# Mutating an antibody Fv against a head-tail adaptor protein

The target is a head-tail adaptor protein, or possibly one domain of it: MSAQLSEYKQGLYIQANVPNWPDQATFTGTVSIIDKRGATATDTRYTPNWVRPAQSVDEARAILLKYGIDVIEGRAQQGSDVNG

The starting Fv, numbered sequentially along each chain (H: marks heavy residues, L: light ones, and target residues have no prefix): VH: QVQLQQSDAELVKPGASVKISCKASGYDLDDDMFHWVKQKPEQGLEWIGYILPALDLLKYNEKFKGKATLTADKSSSTAYMQLNSLTSEDSAVYFCKMEAQDYWGQGTTLTVSS VL: DIVMTQSQKFMSTSLGNRVSVTCKASQNVGNQLAWFQQKPGQSPKTLIYSASKRASGVPDRFTGSGSGTDFTLTINNVQSEDLAEYFCQQLAQVQETFGGGTKLEIK

Every structure and binding outcome here is a computational prediction, not a measurement.

## Step 1: L:L91N

Problem: With the starting Fv as the template, what does L:L91N do in CDR-L3?

Solution: Predicted affinity is about the same, and the template stays. Like the leucine, L:N91 hydrogen-bonds to R45 through its backbone, but it no longer rests against that arginine. L:V94 also loses touch with R45, while H:Q101 reaches S2.

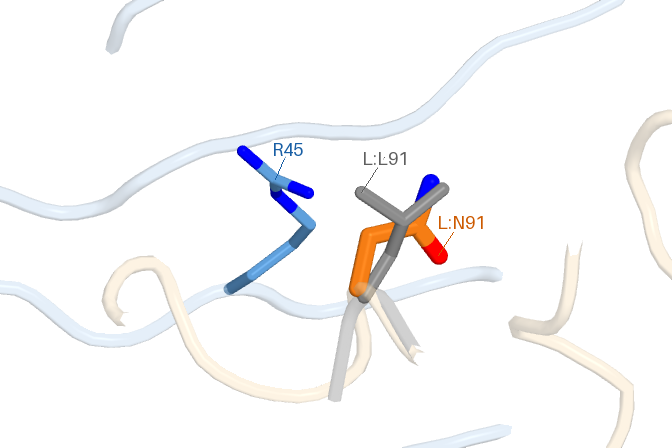
L:L91N beside R45, with the old side chain in gray, the new one in orange and the target in blue. Here and below, any dashes link polar atoms that lie close in one sampled model; the text follows the consensus of the predictions, so the two can differ.

## Step 2: H:Y27F

Problem: How does H:Y27F, which removes a hydroxyl from CDR-H1, affect the design?

Solution: The calculation has no real preference, so tyrosine stays. H:Y27 leans on M1, whereas phenylalanine makes no lasting contact. That touch on the target's N-terminus seems to be worth little.

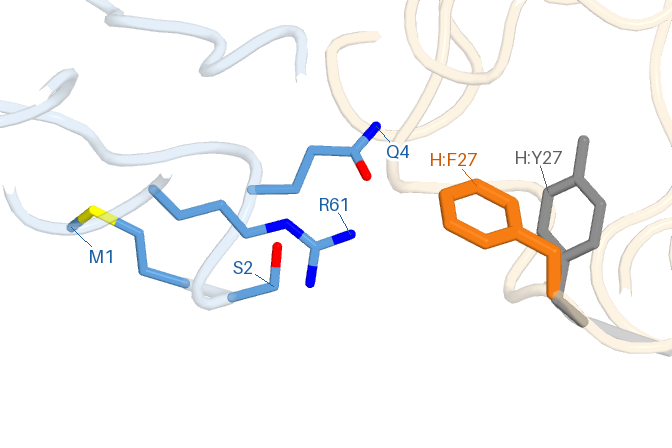
H:Y27F with M1, S2, Q4 and R61.

## Step 3: H:L57D

Problem: What happens when H:L57D puts a charge in CDR-H2?

Solution: The mutant is predicted to bind worse and is dropped. The leucine only grazes I34 and A41, yet with aspartate the complex cannot be modelled confidently. A carboxylate may be unwelcome beside these nonpolar residues and the acidic D43, though no reliable structure confirms this.

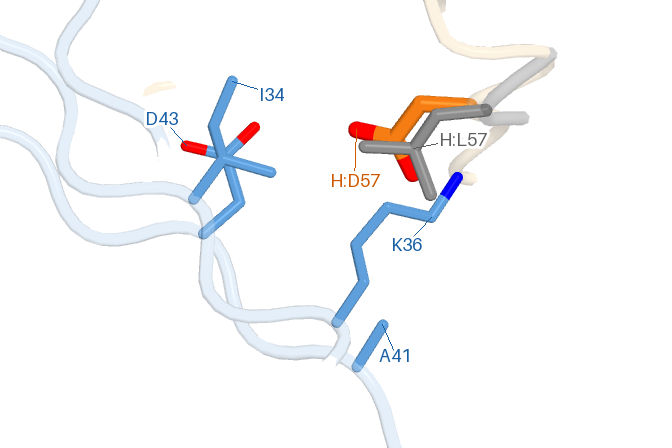
H:L57D with I34, K36, A41 and D43.

## Step 4: L:S56K

Problem: What does the longer, charged side chain of L:S56K do in CDR-L2?

Solution: It brings a large predicted loss, and serine stays. L:S56 lies against W21 and hydrogen-bonds to the backbone of P22. Lysine yields no trustworthy binding pose, perhaps because only a short side chain can sit this close to the target's loop.

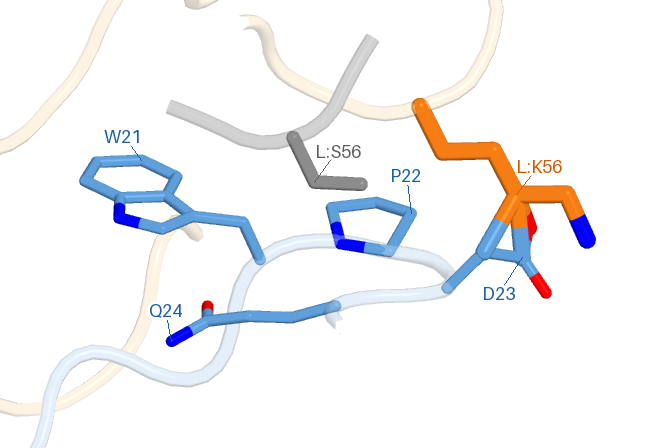
L:S56K with W21, P22, D23 and Q24.

## Step 5: L:V94I

Problem: Does the extra carbon of L:V94I matter in CDR-L3?

Solution: The mutation is favored by the calculation and enters the template. Valine touches D43 and R45, while isoleucine keeps only D43, and L:L91 loses its backbone hydrogen bond to R45. These contacts do not explain the gain.

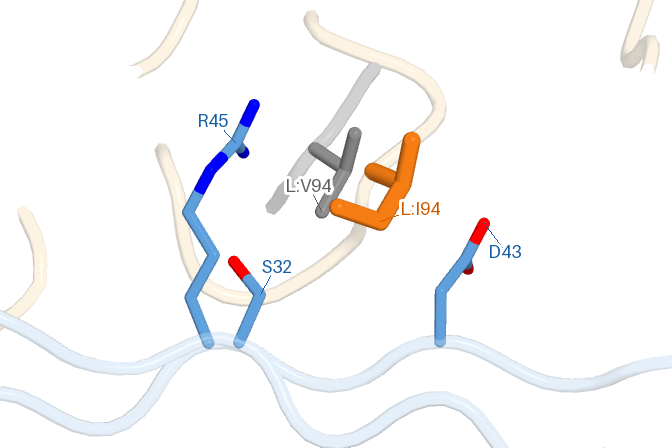
L:V94I with S32, D43 and R45.

## Step 6: L:L91N

Problem: How does L:L91N fare now that the template carries L:I94?

Solution: Predicted affinity is much higher, and the mutation is carried forward. Leucine was merely resting against R45, and asparagine restores the backbone hydrogen bond. Elsewhere, H:L57 settles onto I34 as H:M33 lets go, L:Q32 meets T30, and L:Y49 meets P19.

The same mutation was neutral in step 1, so its value depends on position 94. One reading is that it helps when there is a missing bond to repair.

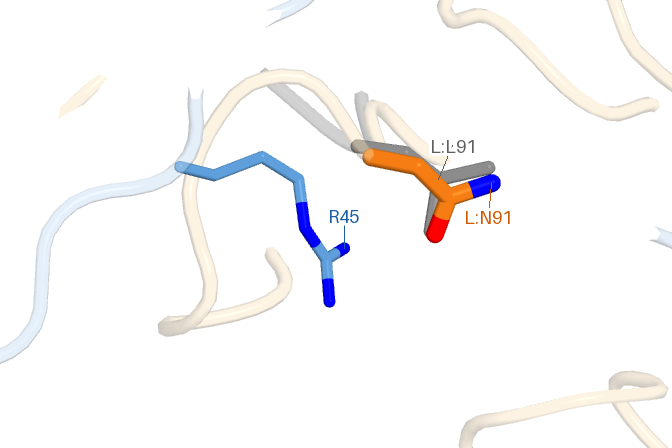
L:L91N beside R45, with the old binder laid onto the new pose.

## Step 7: H:L55I

Problem: What comes of H:L55I, which moves a side-chain branch in CDR-H2?

Solution: The result is a predicted gain, and the template takes it. Both isomers nestle against L5, Y13, I34 and K36, with a backbone hydrogen bond to K36. What is new is that H:L52 reaches L5, suggesting that isoleucine lets the loop fit this largely hydrophobic patch more closely.

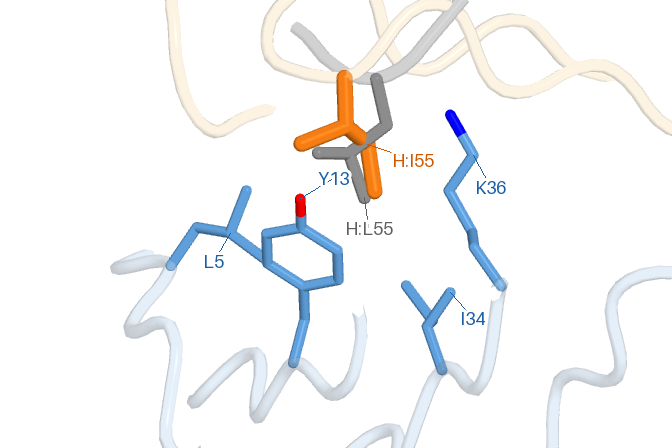
H:L55I with L5, Y13, I34 and K36.

## Step 8: H:M33Q, L:N91Y and L:I94T

Problem: How do H:M33Q in CDR-H1 and L:N91Y and L:I94T in CDR-L3 perform together?

Solution: They are strongly disfavored by the calculation, and none is kept. H:Q33 trades methionine's faint contact with Q15 and I34 for a hydrogen bond to D43, and L:Y91 retains the backbone bond to R45. L:I94 by now spans S32, D43 and R45, but threonine reaches only D43.

H:K59 also loses its salt bridge to D43, and H:L52 leaves L5. These losses may outweigh the new bond, but no single mutation can be blamed.

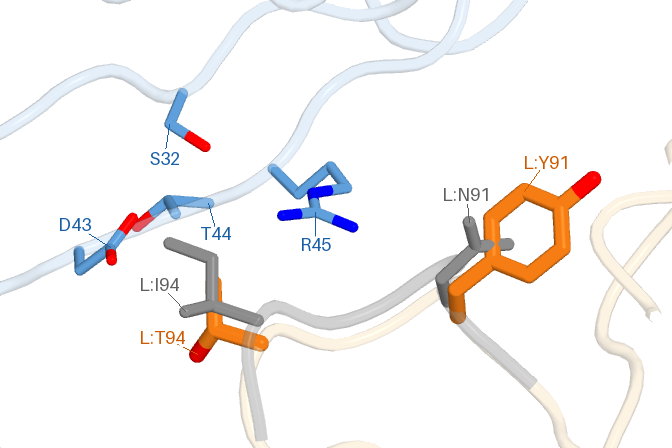
L:I94T and L:N91Y with S32, D43, T44 and R45.

## Step 9: H:M33Q, H:A100S and L:N91Y

Problem: What if H:M33Q and L:N91Y are joined by H:A100S in CDR-H3?

Solution: This design is predicted to bind far worse, so the template stands. H:Q33 hydrogen-bonds to Q15, D43 and R45. Where alanine only brushed S2, H:S100 bonds to it and also touches A3 and N17. However, L:Y91 loses the backbone bond to R45, H:D31 gives up Q4 and its bond to L5, and H:L52 leaves L5.

New hydrogen bonds need not pay for displaced ones. H:M33Q and L:N91Y appear in both this step and the previous one, making them suspects, though neither is isolated.

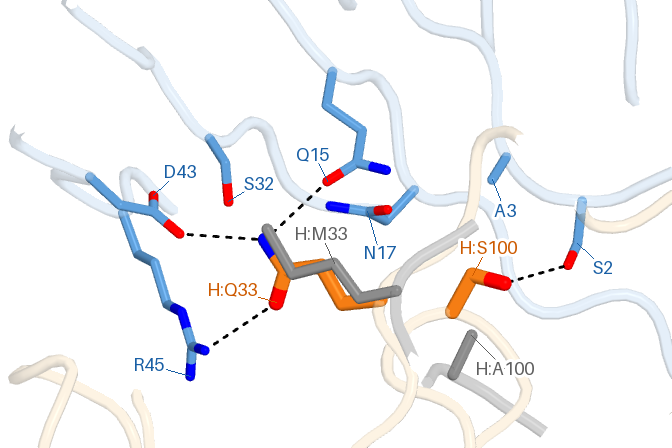
H:A100S and H:M33Q with S2, A3, Q15, N17, S32, D43 and R45.

## Step 10: L:A92F

Problem: What does the aromatic ring of L:A92F do in CDR-L3?

Solution: Predicted binding hardly changes, and the mutation is not adopted. Alanine skims R45, while phenylalanine stretches to T47 and Q78. There is room for a ring, but covering these polar loop residues apparently earns little by itself.

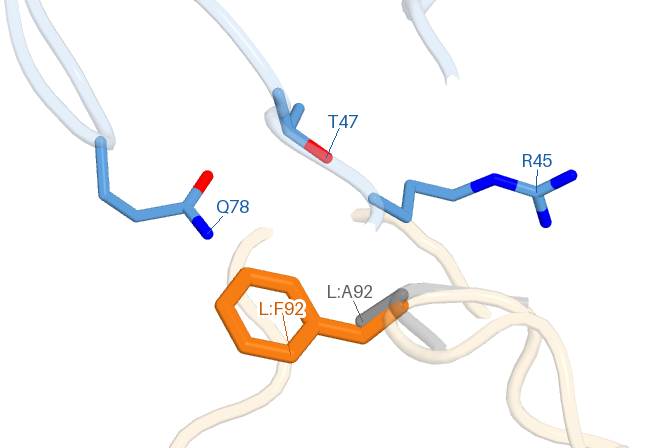
L:A92F with R45, T47 and Q78.

## Step 11: H:K59H

Problem: How does the design respond to H:K59H in CDR-H2?

Solution: Predicted affinity is lower, so lysine stays. H:K59 forms a salt bridge with D43, whereas histidine, shorter and mostly uncharged, rests on A41 instead. The pose shifts: H:A100 gains A3 and N17, but H:L52 leaves L5, H:I55 leaves I34 and H:Q101 slips from N20. The salt bridge probably helps hold the heavy chain in position.

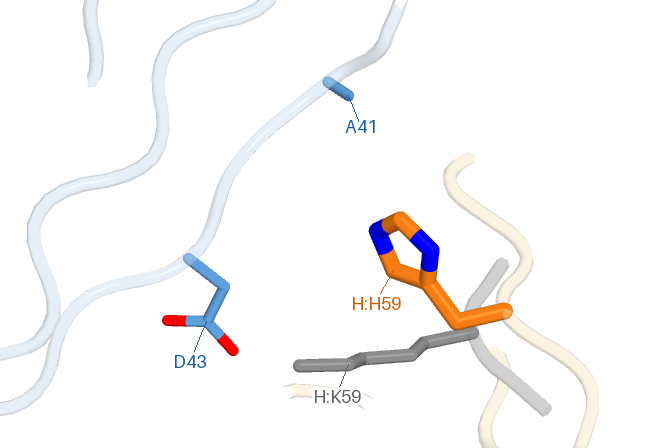
H:K59H with A41 and D43.

## Step 12: L:G30K

Problem: What follows when L:G30K adds a side chain to CDR-L1?

Solution: The calculation rates it level with the template, which is unchanged. Glycine has no stable contact, and lysine reaches T47 without forming a salt bridge. Meanwhile, H:Y27 loses M1. Both contacts look peripheral.

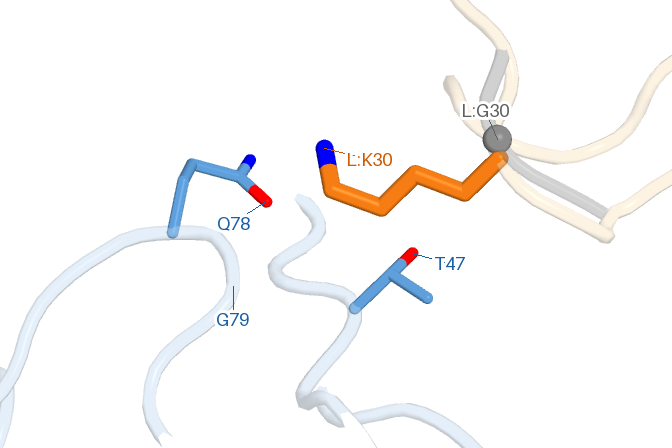
L:G30K with T47, Q78 and G79.

## Step 13: H:D31Q

Problem: What is the effect of removing a charge from CDR-H1 with H:D31Q?

Solution: There is no clear predicted gain or loss, and aspartate stays. Glutamine still lies against L5, bonds to the L5 backbone and uses its own backbone to bond to Q15. Contact with Q4 goes, while H:Y27 gains a bond to the S2 backbone. Hydrogen bonding seems to matter more here than charge.

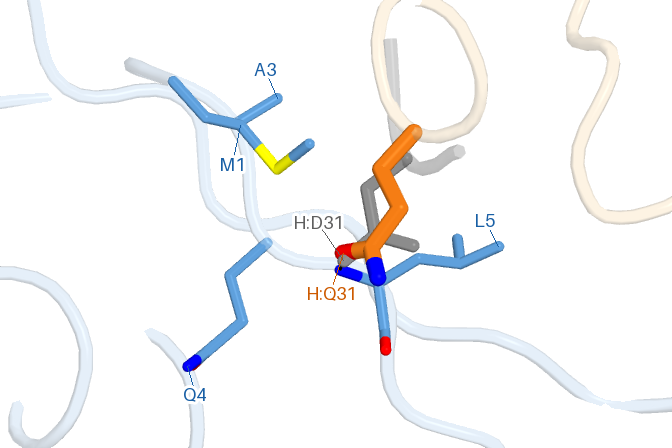
H:D31Q with M1, A3, Q4 and L5.

## Step 14: H:Q101P, H:D102Q and L:A92F

Problem: How do H:Q101P and H:D102Q in CDR-H3 combine with L:A92F?

Solution: The combination is predicted to bind better, and all three join the template. Proline gives up glutamine's hydrogen bonds to S2 and the N20 backbone, but sits against both N20 and W21. H:Q102 brushes W21, where aspartate had no lasting contact, and L:F92 again covers T47 and Q78. H:E99 gains a hydrogen bond to N17, while L:I94 leaves S32.

Since L:A92F alone was neutral, the CDR-H3 changes are probably involved. Proline may stiffen the loop and offer tryptophan a nonpolar face, but its share cannot be separated.

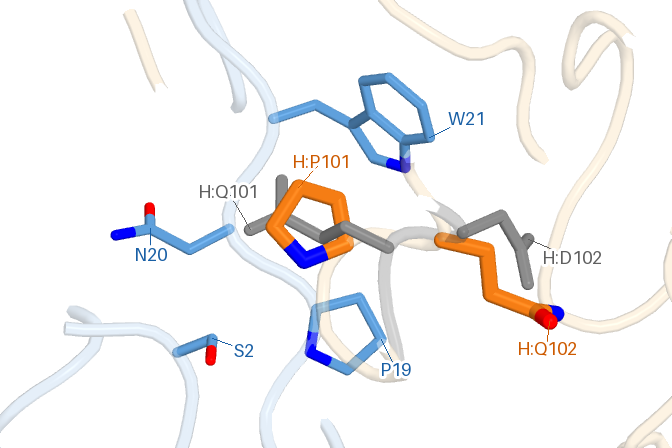
H:Q101P and H:D102Q with S2, P19, N20 and W21.

## Step 15: H:E99I, L:Y49S and L:S50P

Problem: What results from H:E99I in CDR-H3, L:Y49S in the framework and L:S50P in CDR-L2?

Solution: The set gives a predicted loss and is discarded. H:I99 touches N17 but cannot make glutamate's hydrogen bond to it or its salt bridge to R45. L:Y49 covers P19 and W21 and bonds to Q24, whereas serine scarcely reaches W21.

L:P50 loses serine's faint contact with T28, and L:K53 loses its bond there. New contacts from H:A100 to N17 and H:P101 to P19 apparently fail to compensate. The blame cannot be divided from this step alone.

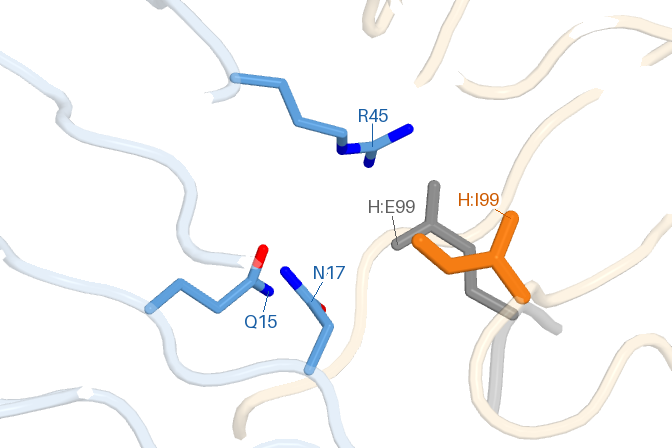
H:E99I with Q15, N17 and R45.

## Step 16: L:Y49V

Problem: What does the framework mutation L:Y49V do on its own?

Solution: It is disfavored by the calculation, so tyrosine stays. Valine only grazes W21, losing the ring's contact with P19 and the hydrogen bond to Q24, and H:P101 comes away from N20. The position seems to need tyrosine's reach, which suggests that L:Y49S contributed to the previous loss.

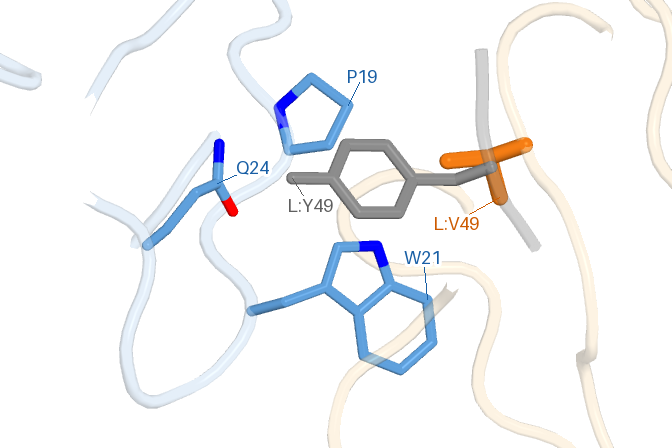
L:Y49V with P19, W21 and Q24.

## Step 17: L:K53Q

Problem: Does L:K53Q in CDR-L2 make a difference?

Solution: Predicted affinity holds steady, and the template keeps lysine. L:K53 hydrogen-bonds to T28, while glutamine has no persistent partner. The bond appears dispensable, perhaps because water can replace it.

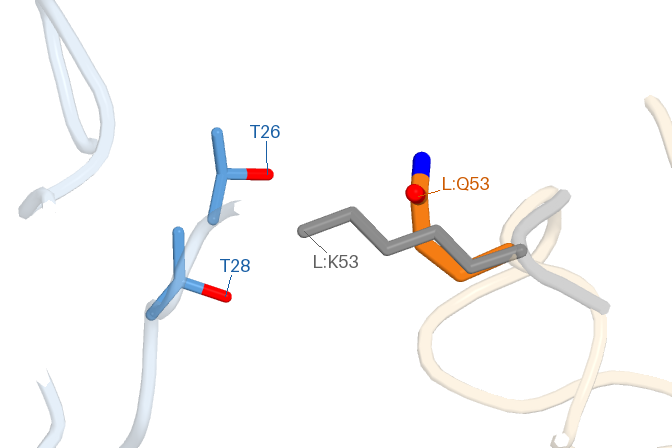
L:K53Q with T26 and T28.

## Step 18: L:N31D

Problem: What happens when L:N31D adds a negative charge to CDR-L1?

Solution: The mutant is predicted to bind about as well as the template and is not kept. Both side chains only skim T47, so the charge probably has little to interact with.

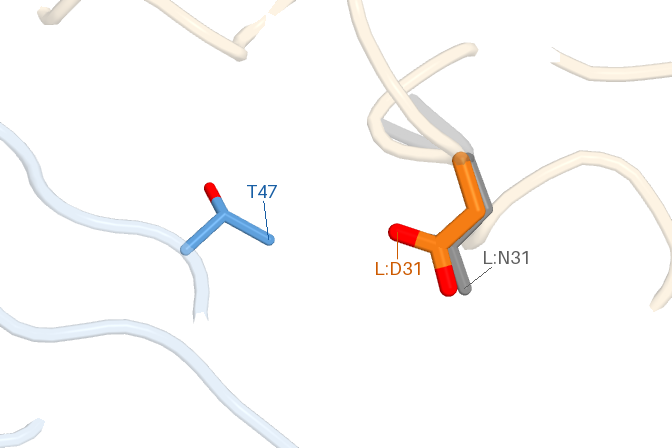
L:N31D beside T47.

## The final design

The best design is the template from step 14, carrying H:L55I, H:Q101P, H:D102Q, L:L91N, L:A92F and L:V94I. It is predicted to bind far better than the starting Fv, and its interface is modelled with confidence.

Its sequence is: VH: QVQLQQSDAELVKPGASVKISCKASGYDLDDDMFHWVKQKPEQGLEWIGYILPAIDLLKYNEKFKGKATLTADKSSSTAYMQLNSLTSEDSAVYFCKMEAPQYWGQGTTLTVSS VL: DIVMTQSQKFMSTSLGNRVSVTCKASQNVGNQLAWFQQKPGQSPKTLIYSASKRASGVPDRFTGSGSGTDFTLTINNVQSEDLAEYFCQQNFQIQETFGGGTKLEIK

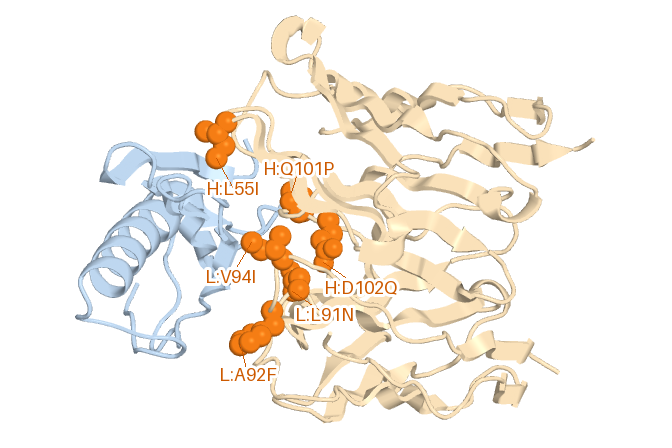
The final complex, with the target in pale blue, the binder in pale orange and the side chains that differ from the start as orange spheres.

## What this target wants from a binder

The predictions favor nonpolar side chains over the patch formed by L5, Y13 and I34: isoleucine at H:55, flanked by leucines at H:52 and H:57. Nearby, H:31 can hydrogen-bond to the L5 backbone as either aspartate or glutamine.

At D43 and R45, they favor complementary charges, with lysine at H:59 and glutamate at H:99, although the glutamate was replaced only alongside other mutations. CDR-L3 does best with L:I94 and L:N91 together, the latter bonding to R45 through its backbone.

Around the loop from P19 to Q24, they favor enclosing W21 with tyrosine at L:49, a small serine at L:56 and the CDR-H3 that carries H:P101 and H:Q102.

The calculations argue against aspartate at H:57, lysine at L:56, histidine at H:59, a small residue at L:49, and combinations containing H:M33Q with L:N91Y. Gaining or losing a contact at M1, T28 or T47 makes little predicted difference by itself.